# Fitting a Helical Minibinder to Protein Churchill

How do you grip a surface where oily and charged side chains lie side by side? That is the problem Protein Churchill poses, across a site made of strands, loops and a little helix. Covering nonpolar groups generally pays, but taking water from a charge is costly unless a partner replaces it.

Everything we say about structure and binding here comes from computational prediction, not measurement.

Here is our target: MCVDCVKEEFPCRDTMCLEDGSYLLNFSRCARCQELGNLSIEDKYCSEDESGLELITYQHVCPNCGHIIASHEYSFTVEDGYMLYTMSCALCGEAEDQRSVLPYDDRQRSFF

And here is the starting binder, 66 residues forming two helices: SMAERRKQAKKALKENRKAFSKRRNEVVSQAIKEGYSEEEVRAIASSLVKQHEKESDDIVYYYLYQ

Predicted structure:
């Protein structure tokens, strides 16, 4: 992780868990080559375990000089009763979004 | 089956969030280029999150509440 490339390490993003993370407000510049601009995604790895938890990891990389800016981790699962997303990235931030996906009758919700 | 519907919901939610991530990045990038302040960019992003949350609820309803 490039500390000098970001304005804040691991900014809080509340529930904003993004596979393709939003870094434009937090990216300062590449500390190696001083370039500003869109970063590339390298070494992307996608896996799923037996419980159905998906994990996606990749590196944010300066396309001009190859400097590694930050690692991005993103996970997603849908189980009986809940949906859980997580994100952890020094550049894009940290977030968690957990919501129930077990329905109750929408008519009951409207009834109130 | 309920297992099949959960699998379909998982796939749809995954694809919807991936599309949302791309759209948010495009909208935020364009707003920065147009000279919006950081506060304005955060407000634009917040409205997109609210819309995405509604879309996610619609997906859950479509697959799991039928």
């Amino acid at each position: 992780m490039c500390v000098d490339c970001v304005k804040e390490e691991f900014p809080c993003r509340d529930t904003m868990c993004l596979e393709d993370g939003s870094y434009l407000l937090n990216f300062s510049r590449c500390a190696r080559c001083q370039e500003l601009g869109n970063l590339s995604i390298e070494d992307k790895y996608c896996s799923e375990d037996e419980s159905g938890l998906e994990l996606i990891t990749y590196q944010h990389v300066c396309p001009n000089c190859g400097h590694i800016i930050a690692s991005h981790e993103y996970s997603f699962t849908v189980e009986d009763g809940y949906m859980l997303y997580t994100m952890s990235c020094a550049l894009c931030g940290e977030a968690e979004d957990q919501r129930s996906v077990l329905p109750y009758d929408d008519r009951q919700r409207s009834f109130f | 089956s309920m297992a099949e519907r959960r699998k379909q919901a998982k796939k749809a939610l995954k694809e919807n969030r991936k599309a949302f991530s791309k759209r948010r990045n495009e909208v935020v990038s364009q707003a920065i280029k147009e000279g919006y302040s950081e506060e304005e960019v955060r407000a634009i992003a917040s409205s997109l999150v609210k819309q995405h949350e509604k879309e996610s609820d619609d997906i859950v309803y479509y697959y799991l509440y039928q």

Each variant mutates the best binder so far, which we call the incumbent. Residues are the binder's unless assigned to the target.

## 1. Ser21→His, Arg24→Leu, Tyr61→Lys

With these three mutations, predicted binding stays about level. On helix 1, Ser21 only grazes target Glu19, whereas histidine hydrogen-bonds to the target's Tyr74 and Cys17 backbone. Leu24 keeps arginine's contact with target Leu18 and adds Met16. Position 61 stays unengaged, and the pose shifts. More contacts need not mean more affinity.

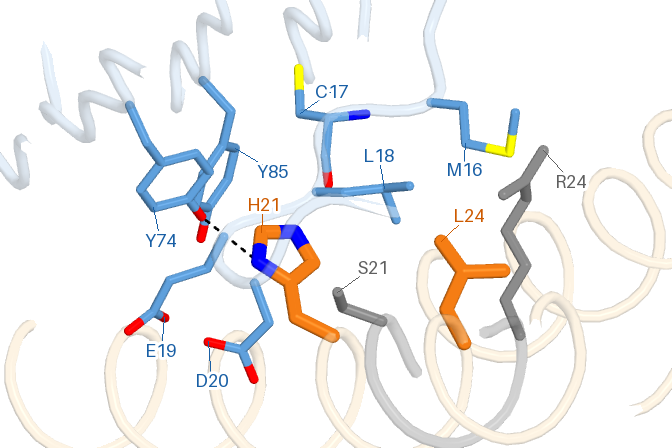
Ser21→His and Arg24→Leu near target Met16, Cys17, Leu18 and Tyr74, with old side chains gray, new ones orange and target residues blue. In every panel, a dashed line is a polar contact in that particular model; the text counts only contacts that most of the models share.

## 2. Lys14→Tyr, Arg17→Phe

This variant's predicted grip is looser. In the incumbent, Lys14 rests on target Phe76, while Arg17 meets target Tyr85 and forms a salt bridge with Asp97. Aromatic rings cannot replace those charges, a plausible cause, though no reliable pose emerges to check.

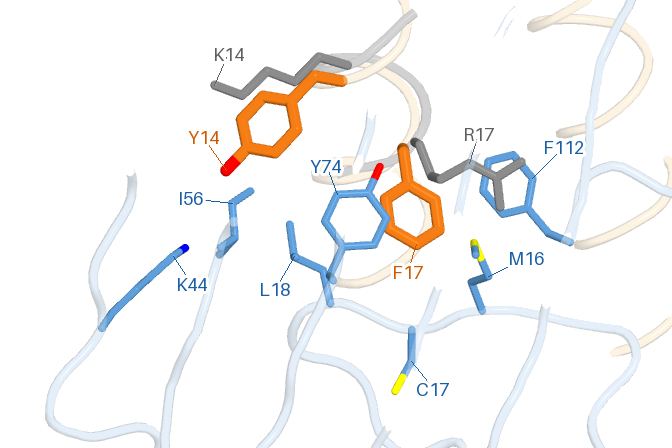
Lys14→Tyr and Arg17→Phe with target Met16, Leu18, Ile56 and Tyr74.

## 3. Glu38→Asn

The complex bearing Glu38→Asn is predicted to be looser. Glutamate reaches from helix 2 to target Leu25. Asparagine is shorter and neutral, so reach or charge may matter, but its placement is uncertain.

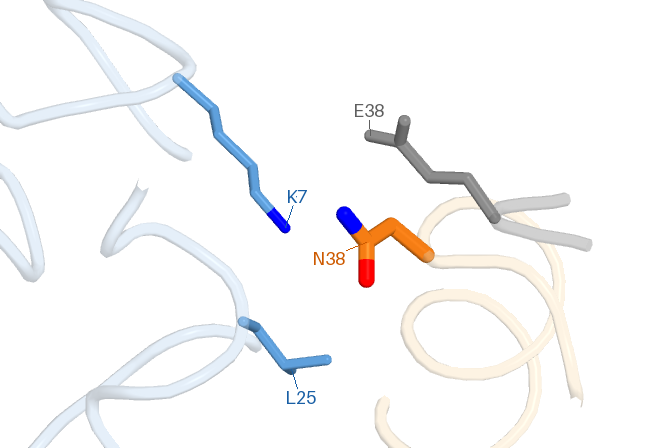
Glu38→Asn with target Lys7 and Leu25.

## 4. Arg17→Tyr, Ile32→Leu, Leu64→Thr

For this trio, the prediction is a loss of affinity. We remove the charge that pairs with target Asp97 and reshape the side chain covering target Leu24 and Leu25; Leu64 has no regular partner. Without a dependable pose, we cannot divide the blame.

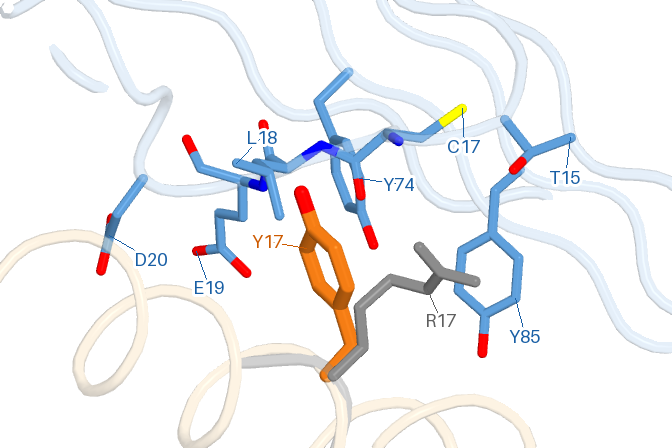
Arg17→Tyr, laid onto the incumbent's pose, near target Cys17, Tyr74 and Tyr85.

## 5. Ser21→Lys

With Ser21→Lys, predicted binding goes down. Serine brushes target Glu19, so you might expect lysine to find a salt bridge there. Yet the complex takes no well-defined arrangement, and the contacts offer no explanation.

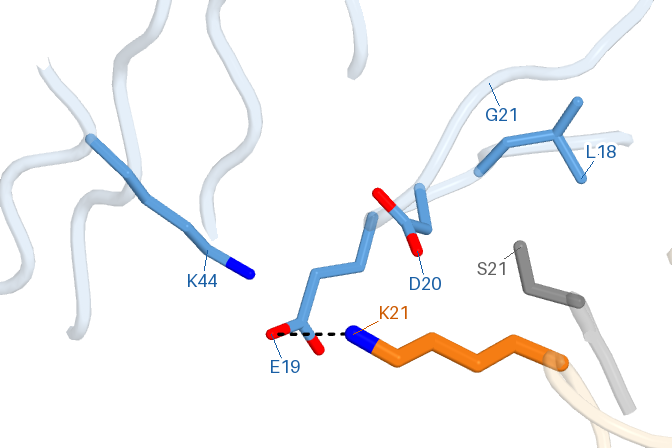
Ser21→Lys with target Leu18, Glu19 and Asp20.

## 6. Arg24→Ile, Glu38→Gln

Here the modelled grip loosens. Neutral side chains replace the charged ones lying against target Leu18 and Leu25, and the new geometry is unresolved. Glutamine preserves glutamate's length, hinting that charge matters at 38, but Ile24 could equally be responsible.

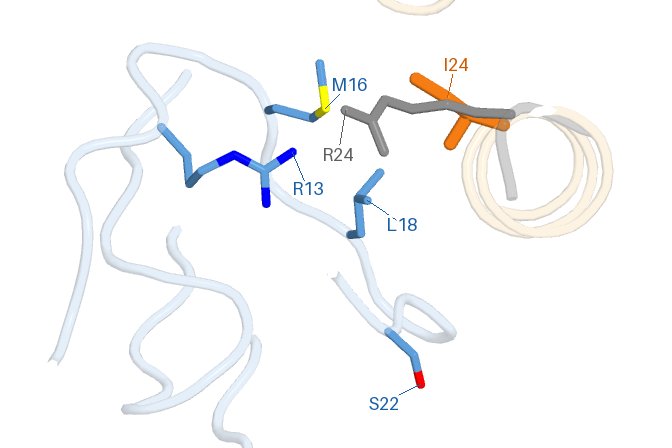
Arg24→Ile with target Arg13, Met16 and Leu18.

## 7. Arg42→Gln

The computed complex with Arg42→Gln is about as tight as the incumbent's. This helix 2 arginine has no lasting contact, and glutamine merely skims target Cys12 and Arg13. Little seems at stake, and we keep the starting design.

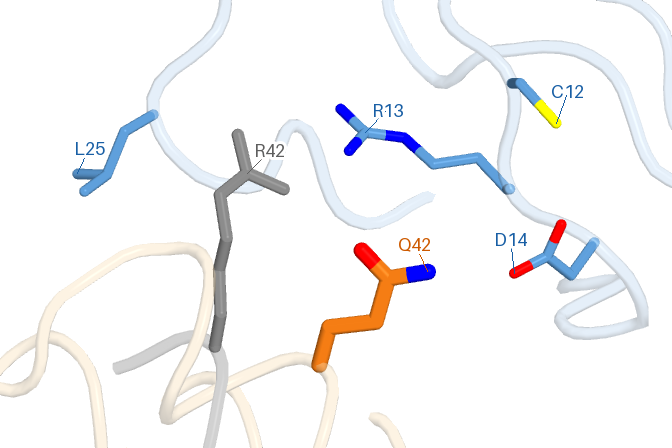
Arg42→Gln near target Cys12 and Arg13.

## 8. Phe20→Leu, Ser29→Asp

The predicted outcome for this pair is lower affinity. Neither original residue steadily engages the target, and the variant cannot be placed reliably, so contacts don't explain it. Aspartate's poor helix propensity is one possibility.

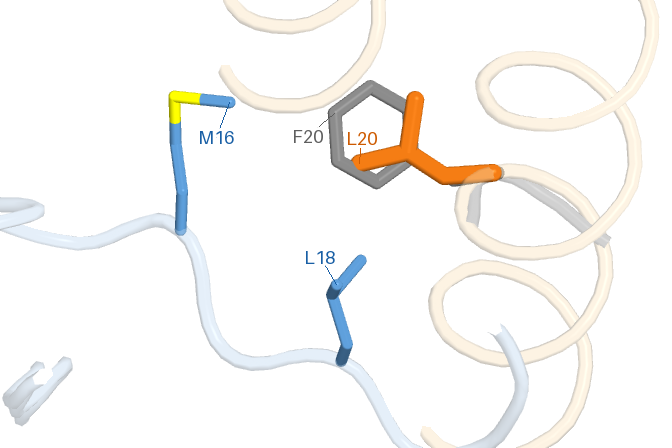
Phe20→Leu with target Met16 and Leu18.

## 9. Arg24→His

With Arg24→His, predicted binding goes up. The compact ring lies against target Met16 as well as Leu18, and the pose shifts. Lys10 now reaches target Met83, while Arg17 nestles against target Asp97 and hydrogen-bonds to the Thr15 backbone.

Leucine also reaches target Met16 in variant 1, amid other mutations and without a gain, so the wider reseating may be what counts. His24 is carried forward.

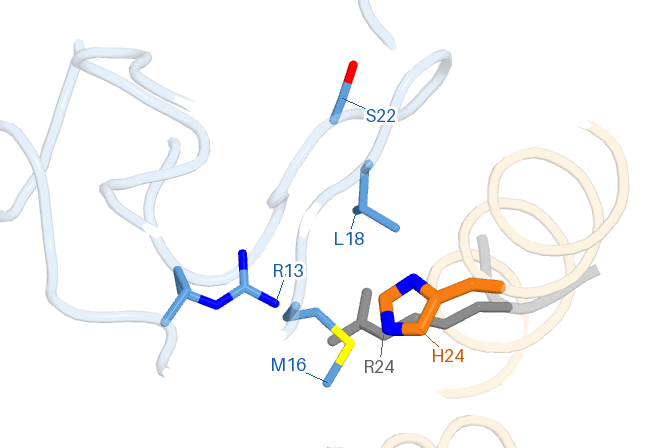
Arg24→His near target Arg13, Met16 and Leu18.

## 10. Ser29→Asn

The Ser29→Asn variant's predicted grip is hardly tighter or looser. Asparagine turns a glancing touch between helix 1 and target Leu24 into fuller contact, apparently too little to matter here. The incumbent keeps serine.

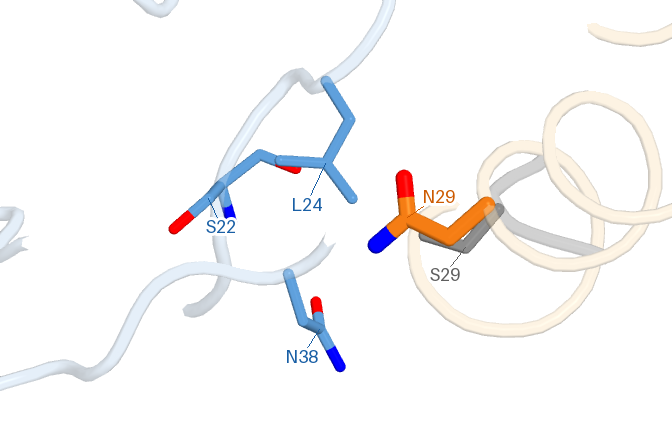
Ser29→Asn near target Ser22, Leu24 and Asn38.

## 11. Leu13→Lys, Lys33→Glu

These helix 1 mutations give a complex expected to be looser. Lys13 still meets target Met83, but brings charge to a nonpolar neighbor. Glu33 loses a faint touch on target Asn38, and helix 2 contacts rearrange, with Leu64 leaving target Val101. Either mutation could be the cause.

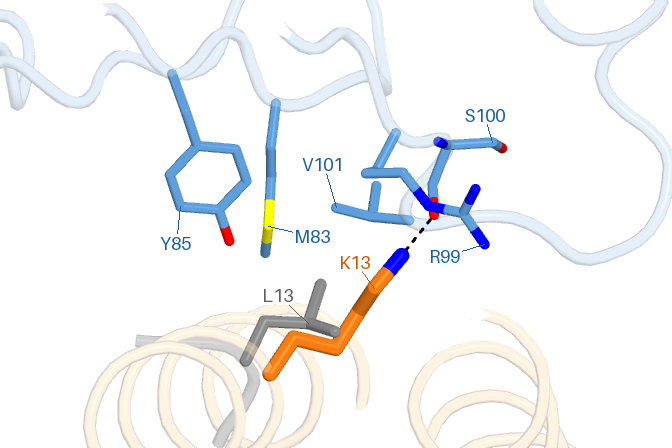
Leu13→Lys near target Met83, Tyr85 and Arg99.

## 12. Asn25→Tyr

For Asn25→Tyr, computed affinity falls. Asparagine sits against target Gly21 and hydrogen-bonds to the Ser22 backbone. Tyrosine spreads over both, plus target Leu24 and Asn38, but loses the bond. A well-placed amide seems worth more here than coverage.

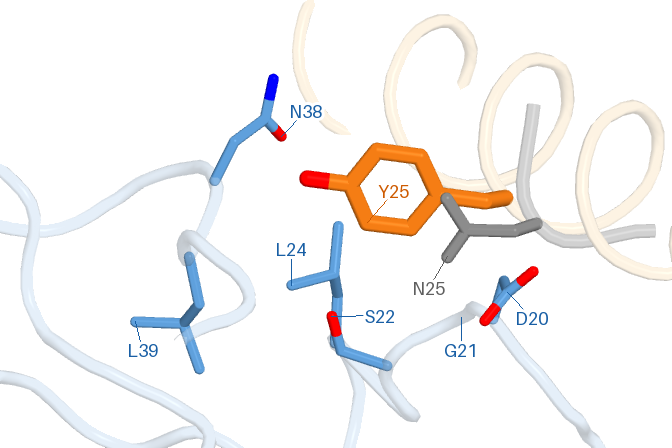
Asn25→Tyr near target Gly21, Ser22, Leu24 and Asn38.

## 13. Glu15→Ala, Val49→Phe, Ser56→Met

With these three, predicted binding rises. Position 15 stays off the interface. On helix 2, Phe49 covers target Thr15 as well as valine's partner, Met16. Met56 keeps serine's contact with target Arg99 and extends to Met83 and Tyr85.

Elsewhere, Arg6 gains a salt bridge to target Asp80, while Lys10 and Arg17 give up their gains from variant 9. Burying more nonpolar surface plausibly helps, and all three mutations join the incumbent.

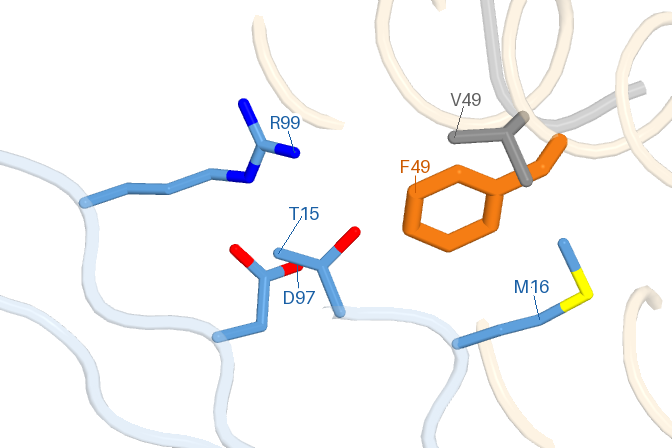
Val49→Phe near target Thr15 and Met16.

## 14. Ile32→Thr

The Ile32→Thr variant's modelled grip is weaker. Isoleucine covers Leu24 and Leu25 on the target's helix; threonine scarcely reaches the latter. It is similarly branched but smaller and polar, probably a poor match for two leucines.

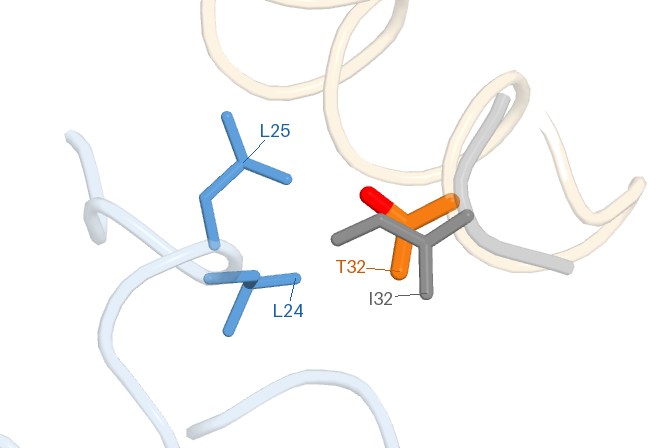
Ile32→Thr beside target Leu24 and Leu25.

## 15. Phe49→Val, Glu53→Ile

The complex with this pair is predicted to be far looser. Valine keeps target Met16 but gives up Thr15. Ile53 still touches target Arg99 but cannot make glutamate's salt bridge. Arg6 also loses its bridge, and Arg17 its bond to the target's Cys17 backbone. Both lost packing and lost charge pairing may contribute.

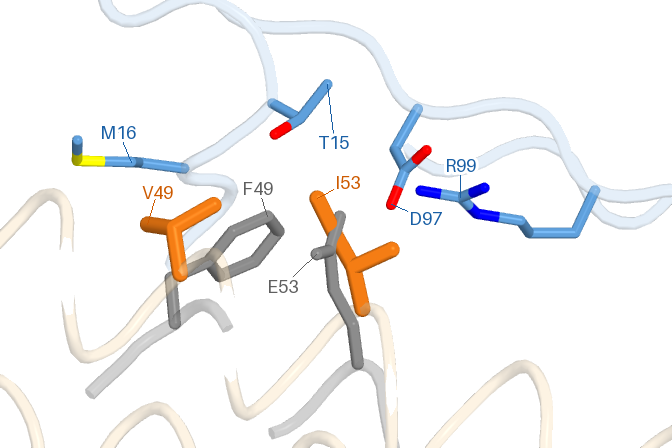
Phe49→Val and Glu53→Ile near target Thr15, Met16 and Arg99.

## 16. Met56→Gln

For Met56→Gln, the prediction is reduced affinity. Glutamine retains target Arg99 but loses Met83 and Tyr85, and the Arg6 bridge disappears. Since the two side chains are similar in length, methionine's nonpolar character looks important.

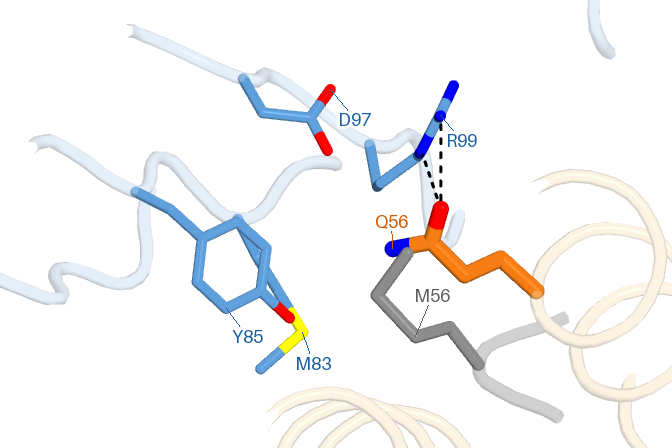
Met56→Gln near target Met83, Tyr85 and Arg99.

## 17. Met56→Arg

With Met56→Arg, predicted binding drops. Arginine keeps target Tyr85 and pairs with Asp97, but leaves target Met83 and approaches the positive Arg99. Arg17 gains salt bridges while other helix 1 contacts vanish. Repulsion and lost packing apparently outweigh the new ion pairs.

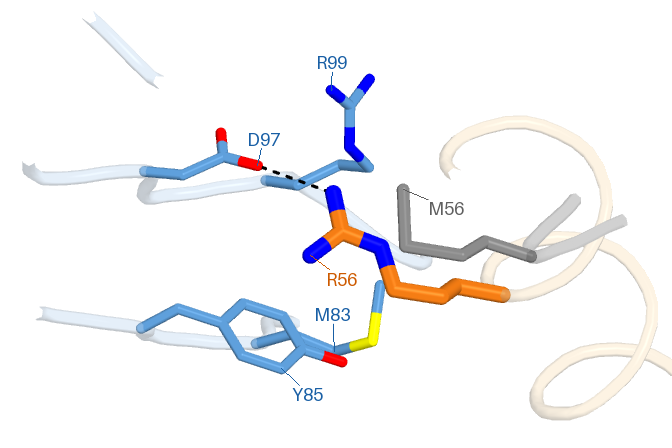
Met56→Arg near target Met83, Tyr85, Asp97 and Arg99.

## 18. Ala9→Gln, Ser29→Asn

This variant's predicted grip is far tighter, and both mutations stay. Gln9 just grazes target Val101, where alanine has no steady contact. Asn29 trades serine's hydrogen bond with target Asn38 for contact with Leu24.

Farther off, Arg17 hydrogen-bonds to the target's Thr15 backbone and His24 to target Arg13, and Leu64 meets target Pro103, while Asn25 and Arg42 each lose a hydrogen bond. Ser29→Asn alone makes little difference in variant 10, so Gln9, the combination or the newer background may matter. The local contacts don't explain so large a gain.

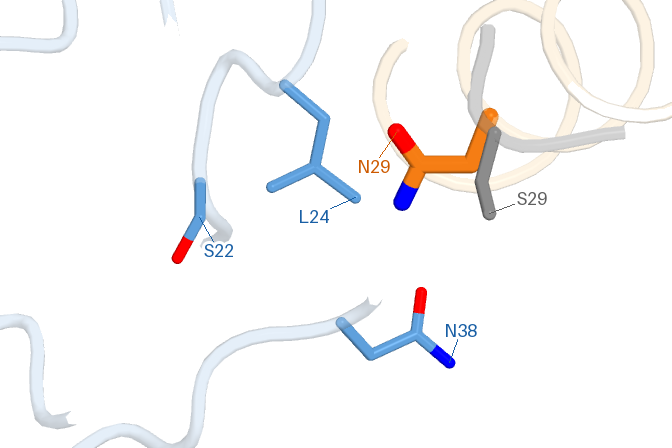
Ser29→Asn beside target Ser22, Leu24 and Asn38.

## What this target asks of a binder

Variant 18 is our best design, predicted to bind far better than the start. It carries Ala9→Gln, Glu15→Ala, Arg24→His, Ser29→Asn, Val49→Phe and Ser56→Met, and its interface is modelled with confidence.

Here is its sequence: SMAERRKQQKKALKANRKAFSKRHNEVVNQAIKEGYSEEEVRAIASSLFKQHEKEMDDIVYYYLYQ

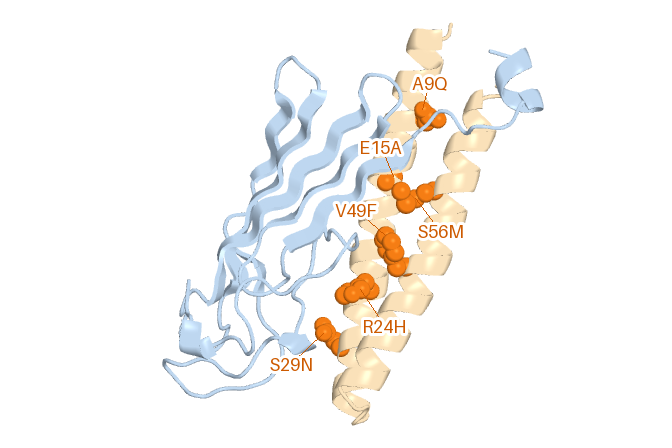
The whole final complex, with the target pale blue, the binder pale orange and side chains that differ from the start as orange spheres.

So what do the predictions favor? First, sizable nonpolar side chains: Ile32 on target Leu24 and Leu25, and Met56 on target Met83 and Tyr85. Leu13 against target Phe76 and Met83, and Phe49 over target Thr15 and Met16, fit that pattern, though neither is tested alone.

Second, they favor compact polar groups along the target's loop, with His24 bonding to target Arg13 and Asn25 to the target's Ser22 backbone. Gln9 and Asn29 are favored as a pair.

Third, they favor matched charges, although this evidence comes from combined mutations: Lys14 with target Glu19 and Glu54, Arg17 with target Asp97, and Glu53 with target Arg99. Glu38 also appears worth keeping.

Finally, the predictions discourage lysine at 21, a small polar residue at 32, an amide or positive charge at 56, and trading the hydrogen bond at 25 for aromatic bulk.